# Mutating a nanobody against a bacterial DUF5329 protein

The target is a bacterial DUF5329 domain-containing protein, and the sequence used may be just one domain of it.

Target sequence: MAPLFRAAFLWVLLTSPFPVAARHLAPVEEIEHLLVYIEQSGCAFIRNGREHSAAEARAHIEKKYSHVRDRVETAEEWIEYAAARSSLSGRPYRVLCNSAEMSSADWLRAELEKFRSE

The starting binder is a 126-residue nanobody: EVQLLESGGGLVQAGDSLRLSCAASGRTSSIYGMGWFRQAPGKEREFVAAIEWSDGSTYYADSVKGRFTISRDNAKNTVYLQMNSLKPEDTAIYYCAALVFLTKDDYHDGPYRFYWGQGTQVTVSS

Backbone model:
Amino acid sequence: MAPLFRAAFLWVLLTSPFPVAARHLAPVEEIEHLLVYIEQSGCAFIRNGREHSAAEARAHIEKKYSHVRDRVETAEEWIEYAAARSSLSGRPYRVLCNSAEMSSADWLRAELEKFRSE
Amino acid sequence: EVQLLESGGGLVQAGDSLRLSCAASGRTSSIYGMGWFRQAPGKEREFVAAIEWSDGSTYYADSVKGRFTISRDNAKNTVYLQMNSLKPEDTAIYYCAALVFLTKDDYHDGPYRFYWGQGTQVTVSS
């Protein structure tokens, strides 16, 4: 009985349910989830000391993403390259939700982790 | 592939004004924005001001807000930094910078690169 368990586990690993096509689609799905999360948040977004609506924040981040799309391979890279800070000034983006303020990057990384655990 | 040429630095007294210029040449069509950084002796380079190419939005470090104004001349690919009410603590080498978003054909880590001018000295005596 024990040898069959070890062989079965190795066989399962060789037949992983994560084909190359599924791996390619996961970053796109995760990024789209985060964009919807931003837009539906009801939060204010602070960029270079100015407050912006959730819709304005989504539009701005999508514009940055369009410039870097072919260099983004993961949702983590998308957060870092498009959503974390001003490329020109280096100032971190901030989100203000129900009087709680935090970095936009940390806020998005928490949601990404939650999305992946489901 | 982008070259930047600064001018307009010099020696002035506290309270005076200076105007810096930076002309961009080369592959300027890929510029996302341009700006100014400065480095005082013994300090790290710090952000001063920037202007975004797409919509003309401007950004300023807190230490210069209200005194400095960044502007651009799109016909000449040139940005200007008008520096008013200068203080001795504004003394630094001022560097023009251009931010360019990279494509996958570029041999550089990350999604963008700064191009830098050689710098122009601004000295404000008390």

The site includes the helical target residues K63, H67, V68, D70, R71 and Y81, along with the target's loop residues N48, S87, L88 and S89. Every complex described here is a computed model, and every binding outcome is predicted rather than measured.

Numbering runs sequentially along each chain and follows no antibody scheme. Residues belong to the nanobody unless marked as the target's. Each variant is built on the current lead, the best design so far, which at first is the starting binder.

## CDR3 at target R71, CDR2 at target L88

Q: T103 in CDR3 makes a backbone hydrogen bond with target R71. Following T103D, how does the binder compare with the current lead?

A: It is predicted to bind worse, and no reliable pose emerges. An aspartate near target D70 might meet charge repulsion, at least with these neighbours.

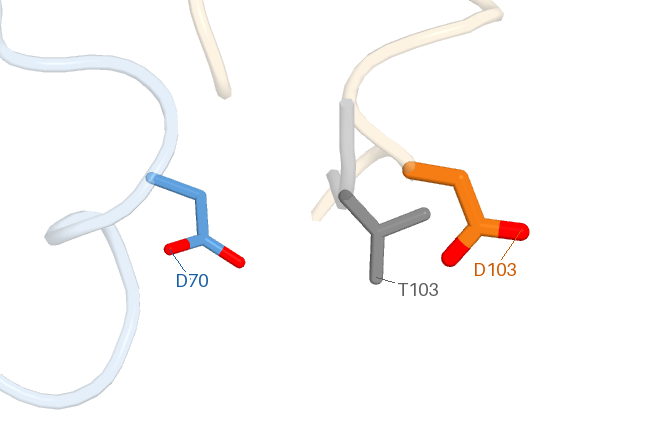
T103D is shown beside target D70, with the old side chain gray, the new one orange and the target blue. The close-ups each come from a single predicted structure, whose polar contacts are dashed; the description keeps to bonds found in a majority of the models.

Q: G110 in CDR3 also has a backbone hydrogen bond with target R71. What does G110D do to the strength of the complex?

A: It weakens the modelled complex and leaves the binder's placement uncertain. Aspartate might seem a natural partner for arginine, but the loop may need glycine's small size or backbone freedom.

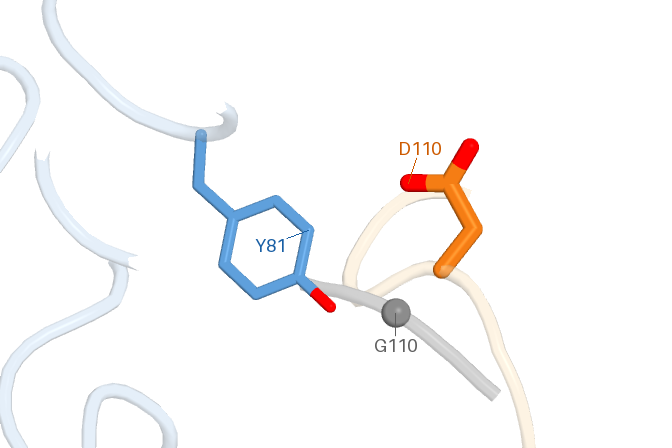
G110D is shown with target Y81.

Q: E52 in CDR2 rests against target L88. Is E52R tolerated without loss of affinity?

A: No, predicted affinity falls sharply. There is no dependable pose to inspect, so either the reversed charge or the longer side chain could be responsible.

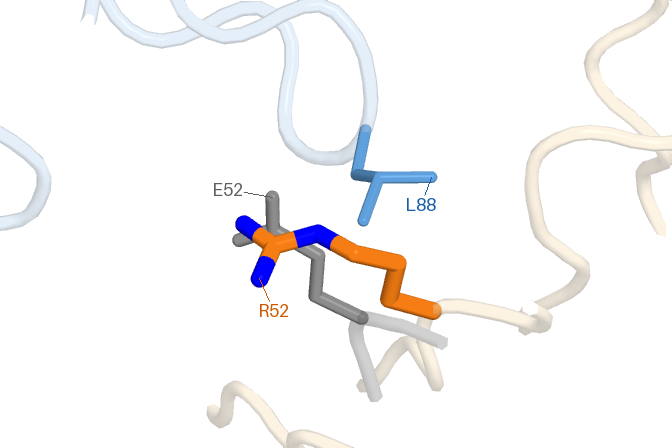
E52R is shown with target L88.

Q: D109 in CDR3 only grazes target R71. Is the D109P variant a poorer binder than the current lead?

A: No, it is predicted to be a better binder, and D109P is carried forward. Proline makes the same faint contact, so contacts do not explain the gain. Its ring restricts the backbone, which may hold the flanking H108 and G110 ready to bond with target R71.

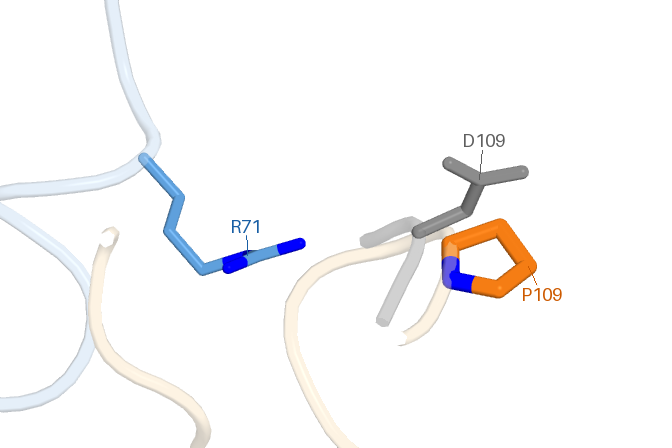
D109P is shown with target R71.

## The target's helical face and L88 loop

Q: Y32 in CDR1 lies against target H67 and L88. In CDR3, H108 has a backbone hydrogen bond with target R71, and P111 sits on target V68 and Y81. True or false: compared with the current lead, Y32N+H108L+P111F changes binding very little.

A: False; predicted binding deteriorates greatly, with no clear docking arrangement. Asparagine offers less packing surface than tyrosine, and phenylalanine may crowd the proline's place, but the individual effects cannot be separated.

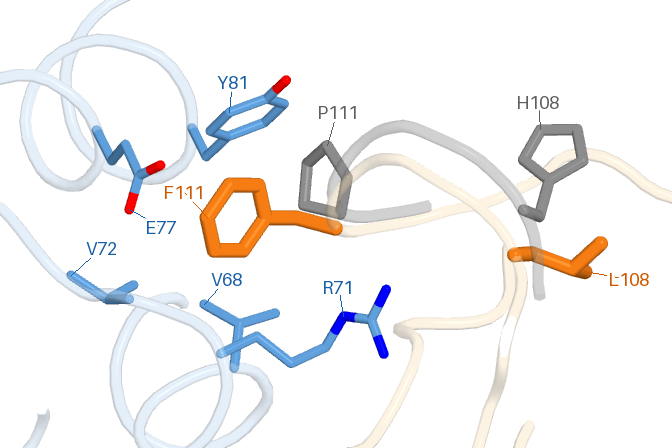
P111F and H108L are shown with target V68, R71 and Y81.

Q: E52 in CDR2 contacts target L88, and aspartate would shorten it while keeping its charge. How should the E52D variant be ranked against the current lead?

A: Below it, by prediction. D52 still meets target L88, but F114 in CDR3 loses its contact with that leucine. Negative charge alone seems insufficient, and glutamate's length may help organize the surrounding packing.

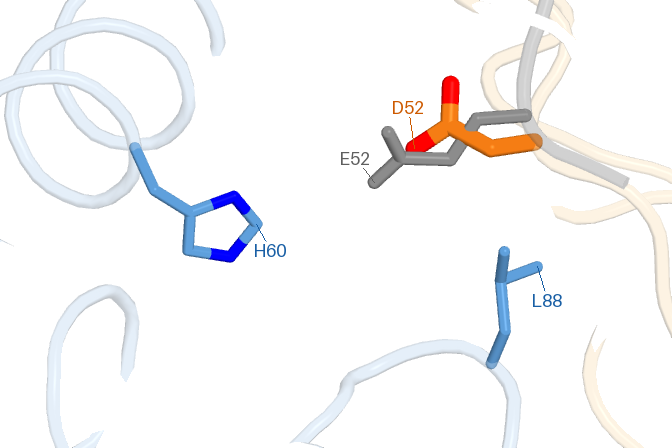
E52D is shown with target H60 and L88.

Q: Y59 in CDR2 leans on target N48 and L88. Following Y59G, how does the binder compare with the current lead?

A: It is expected to bind worse. G59 just brushes target N48 and no longer reaches target L88. Y60 gains a backbone hydrogen bond with target R91, which apparently cannot make up for the missing ring.

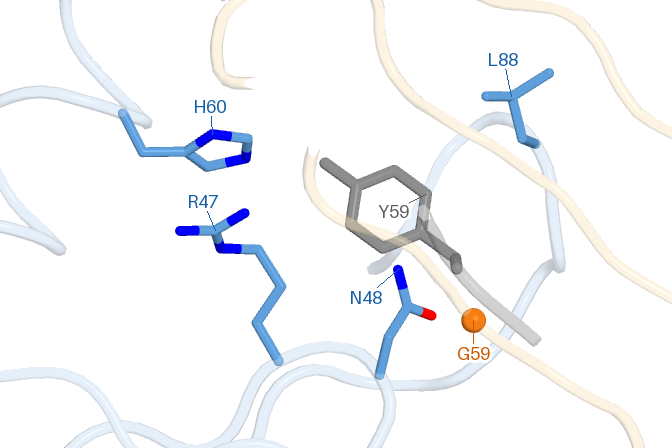
Y59G is shown with target R47, N48, H60 and L88.

Q: In CDR3, F101 covers target H67, V68 and S87, P109 skims target R71, and Y112 touches target S87. What does F101L+P109Q+Y112A do to the strength of the complex?

A: It weakens it in the prediction. L101 retains only target H67, while Q109 and A112 make no lasting contact. F47 gains packing with target L88 and P111 with target R71, but L102 and H108 lose their hold on that arginine. Reduced coverage at position 101 and a looser loop are plausible causes, though neither is isolated.

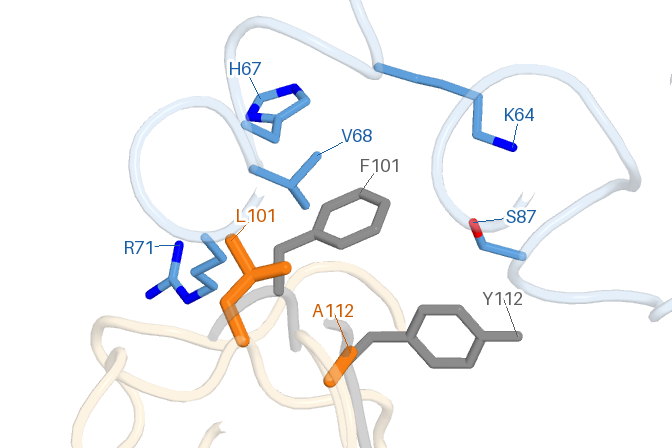
F101L and Y112A are shown with target H67, V68, R71 and S87.

Q: D55 in CDR2 has no persistent target contact. In CDR3, P109 grazes target R71 and F114 rests on target L88. Is D55S+P109S+F114H tolerated without loss of affinity?

A: No, much of the predicted affinity is lost, and the pose is unresolved. The variant removes a charge, gives up the favorable proline and puts a more polar ring beside a leucine. Any of these could contribute.

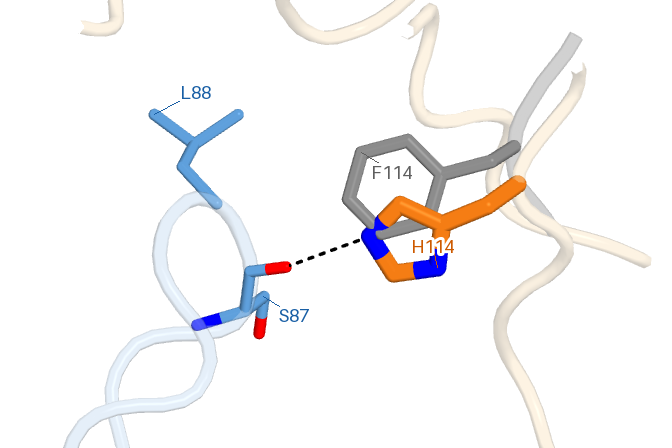
F114H is shown with target S87 and L88.

Q: Y112 in CDR3 lies against target S87. Is the Y112G variant a poorer binder than the current lead?

A: No, it is computed to be a better binder, and Y112G joins D109P in the current lead. G112 makes no stable target contact, while Y59 gains a hydrogen bond to target R47. Removing the ring or freeing the backbone may let the nanobody settle more favorably, so a side chain that touches the target is not necessarily helping.

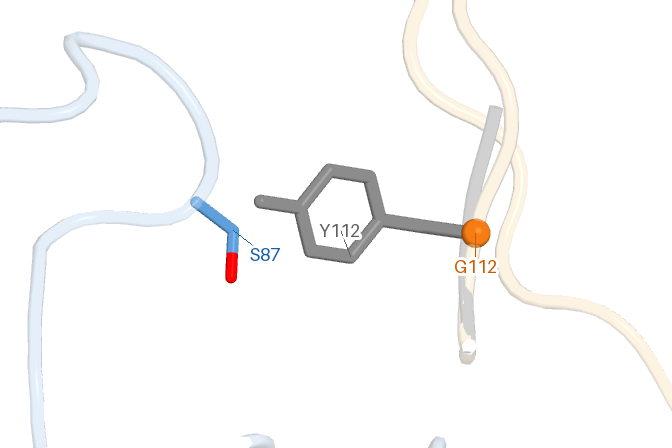
Y112G is shown with target S87.

Q: Y32 in CDR1 contacts target H67 and L88. In CDR3, F101 spans target K64, H67, V68 and S87, and G110 has its backbone bond with target R71. True or false: compared with the current lead, Y32G+F101D+G110E changes binding very little.

A: False; modelled binding deteriorates severely, and no trustworthy pose remains. Removing both rings probably strips away packing while placing a charge against the nonpolar target V68. No one mutation can be blamed from this variant.

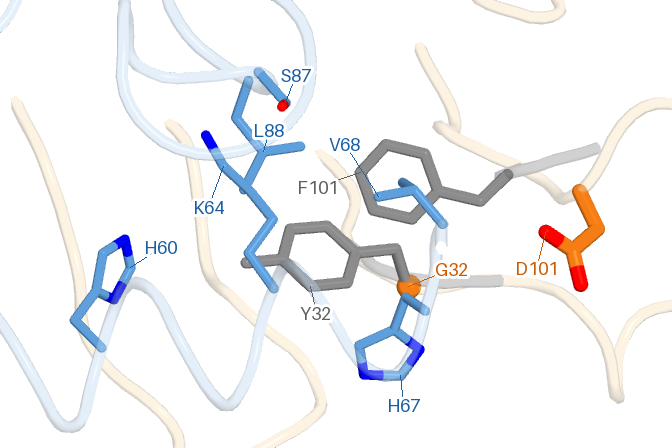
F101D and Y32G are overlaid on the earlier design's pose, with target K64, H67, V68, S87 and L88.

Q: G110E now comes alone, replacing the CDR3 glycine that bonds with target R71. How should this variant be ranked against the current lead?

A: Below it in predicted binding. E110 keeps the backbone bond and P111 gains contact with target R71, but L102 leaves that arginine and E52 leaves target L88. As with G110D, an acidic side chain appears to disturb the fit, and it forms no salt bridge in return.

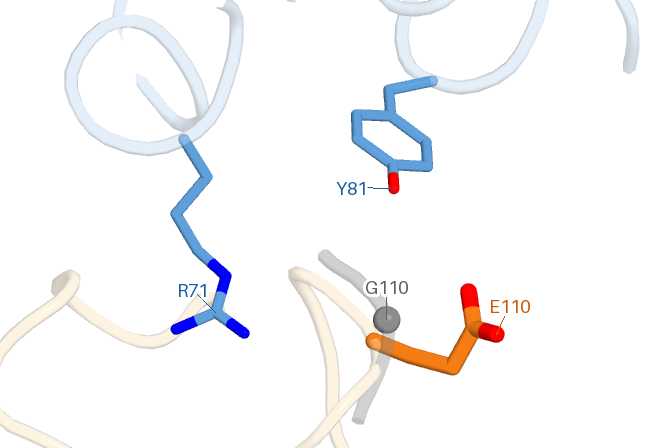
G110E is shown with target R71 and Y81.

Q: Y59 in CDR2 now hydrogen-bonds to target R47 as well as lying against target N48 and L88. Following Y59H, how does the binder compare with the current lead?

A: It is predicted to bind far worse and cannot be placed with confidence. Together with Y59G, this suggests that the position needs tyrosine's broad ring and perhaps its hydroxyl, which the smaller, more polar histidine does not reproduce.

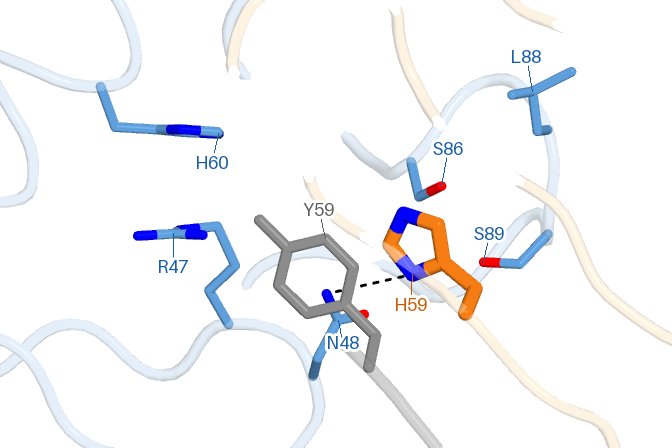
Y59H is shown with target R47, N48 and L88.

## CDR3 around target D70 and R71

Q: W53 in CDR2 makes no consistent target contact. In CDR3, T103 has a backbone bond with target R71, and K104 rests against target D70. What does W53I+T103D+K104R do to the strength of the complex?

A: It weakens the computed complex. R104 forms a salt bridge with target D70, but neither I53 nor D103 holds a target contact. Target L88 gains F47 as a partner and loses E52. The lost contacts may outweigh the bridge, or W53 may support the shape of CDR2.

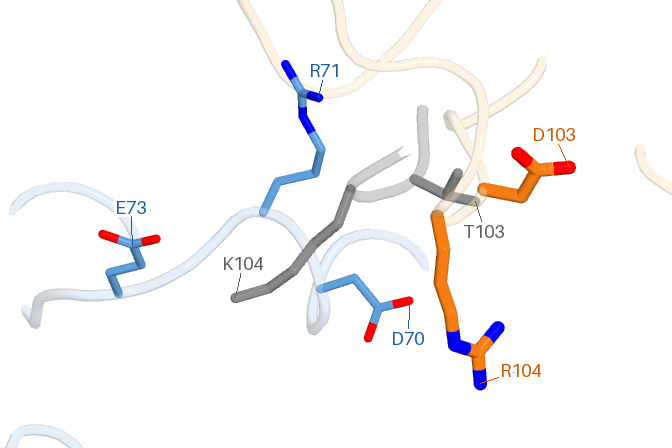
K104R and T103D are shown with target D70, R71 and E73.

Q: G33 in CDR1 lightly brushes target L88, while T103 and D106 in CDR3 have backbone bonds with target R71. Is G33W+T103W+D106W tolerated without loss of affinity?

A: No, expected affinity drops steeply, and no convincing pose is found. Tryptophan is much bulkier than each residue it replaces, so crowding or loop distortion is likely, though the position responsible is unknown.

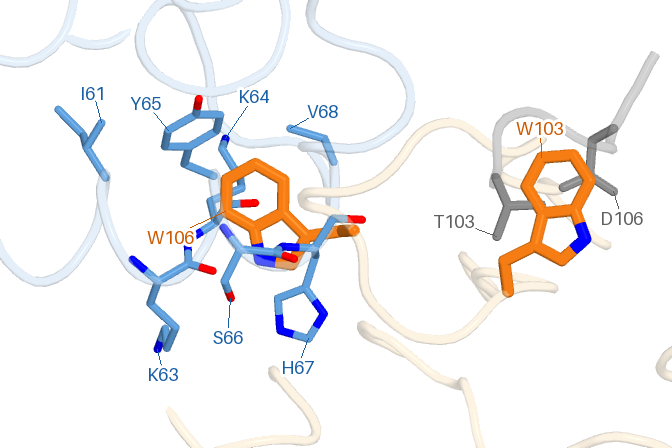
D106W and T103W are overlaid on the earlier design's pose, with target residues including K63, K64, H67 and V68.

Q: Within CDR3, T103 has its backbone bond with target R71, K104 touches target D70, and Y107 has no regular target contact. Is the T103D+K104R+Y107S variant a poorer binder than the current lead?

A: No, it is predicted to bind better, and all three mutations are carried forward. D103 keeps the backbone bond, R104 both packs and forms a salt bridge with target D70, and F47 gains target L88. S107 still has no settled contact.

The salt bridge plausibly helps, but it also appears in the weaker W53I+T103D+K104R. The difference lies in keeping W53, adding Y107S, or both, which suggests that residues without steady contacts can shape the interface.

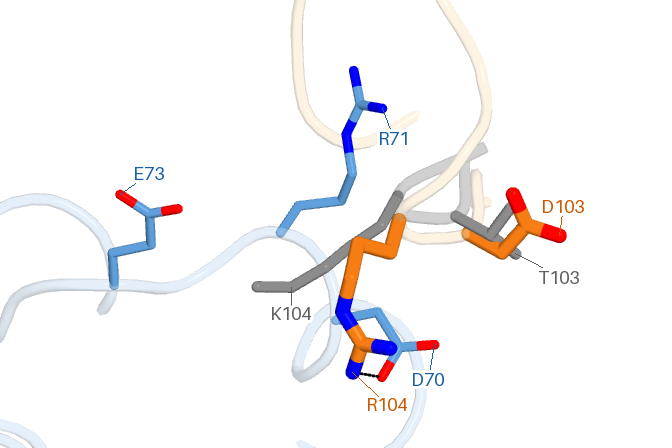
K104R and T103D are shown with target D70, R71 and E73.

Q: P111 in CDR3 nestles against target V68 and Y81. True or false: compared with the current lead, P111V changes binding very little.

A: False; predicted binding deteriorates greatly. V111 loses that packing and only skims target R71. F101 also parts from target S87, and L102 and D106 from target R71. Valine is nonpolar and similar in size, so proline's ring shape and backbone constraint probably matter to the whole loop.

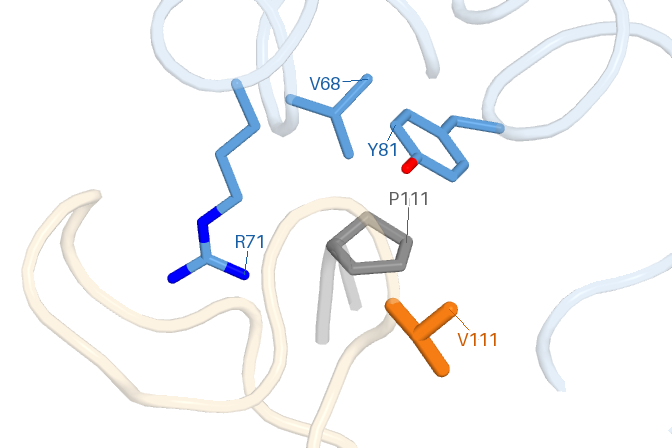
P111V is shown with target V68, R71 and Y81.

## The whole interface

The best design carries T103D+K104R+Y107S+D109P+Y112G and is predicted to bind far better than the starting nanobody.

Final sequence: EVQLLESGGGLVQAGDSLRLSCAASGRTSSIYGMGWFRQAPGKEREFVAAIEWSDGSTYYADSVKGRFTISRDNAKNTVYLQMNSLKPEDTAIYYCAALVFLDRDDSHPGPGRFYWGQGTQVTVSS

Its interface is modelled with moderate confidence. Alongside the CDR3 contacts, target K63 forms salt bridges with E52 and D55 and a hydrogen bond with S54. Framework D62 pairs with target R91, although the like-charged K65 lies close by. The hydrogen bond from Y59 to target R47 does not appear in this model.

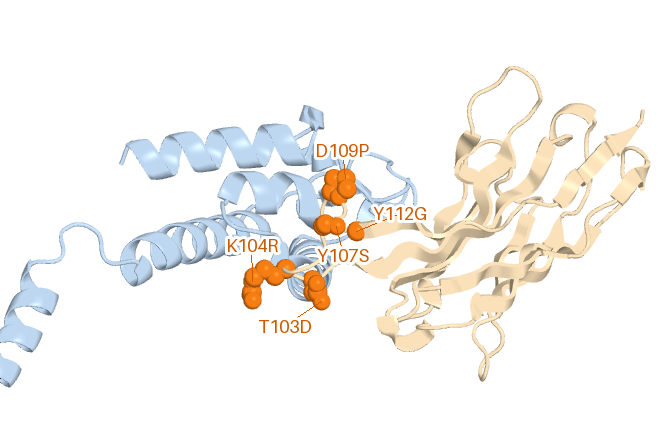
The final complex is shown with the target pale blue, the binder pale orange and the side chains that differ from the start as orange spheres.

## What this target wants from a binder

The predictions favor aromatic and nonpolar packing around target L88, supplied by Y32, F47, A50, Y59, L99 and F114, with F101 covering target H67 and V68, and P111 against target V68 and Y81. Single mutations support tyrosine at 59, proline at 111 and glutamate at 52. The evidence for Y32, F101 and F114 comes only from contacts and combined mutations.

At target R71, the predictions favor a CDR3 shaped for backbone hydrogen bonds through positions 103, 106, 108 and 110, with proline at 109 and glycine at 110 and 112. Arginine at 104 complements target D70, but it improves predicted binding only as part of T103D+K104R+Y107S.

The models argue against acidic side chains at 110, T103D on its own, shortening E52 or reversing its charge, replacing Y59 or P111, and loading several small interface positions with tryptophan.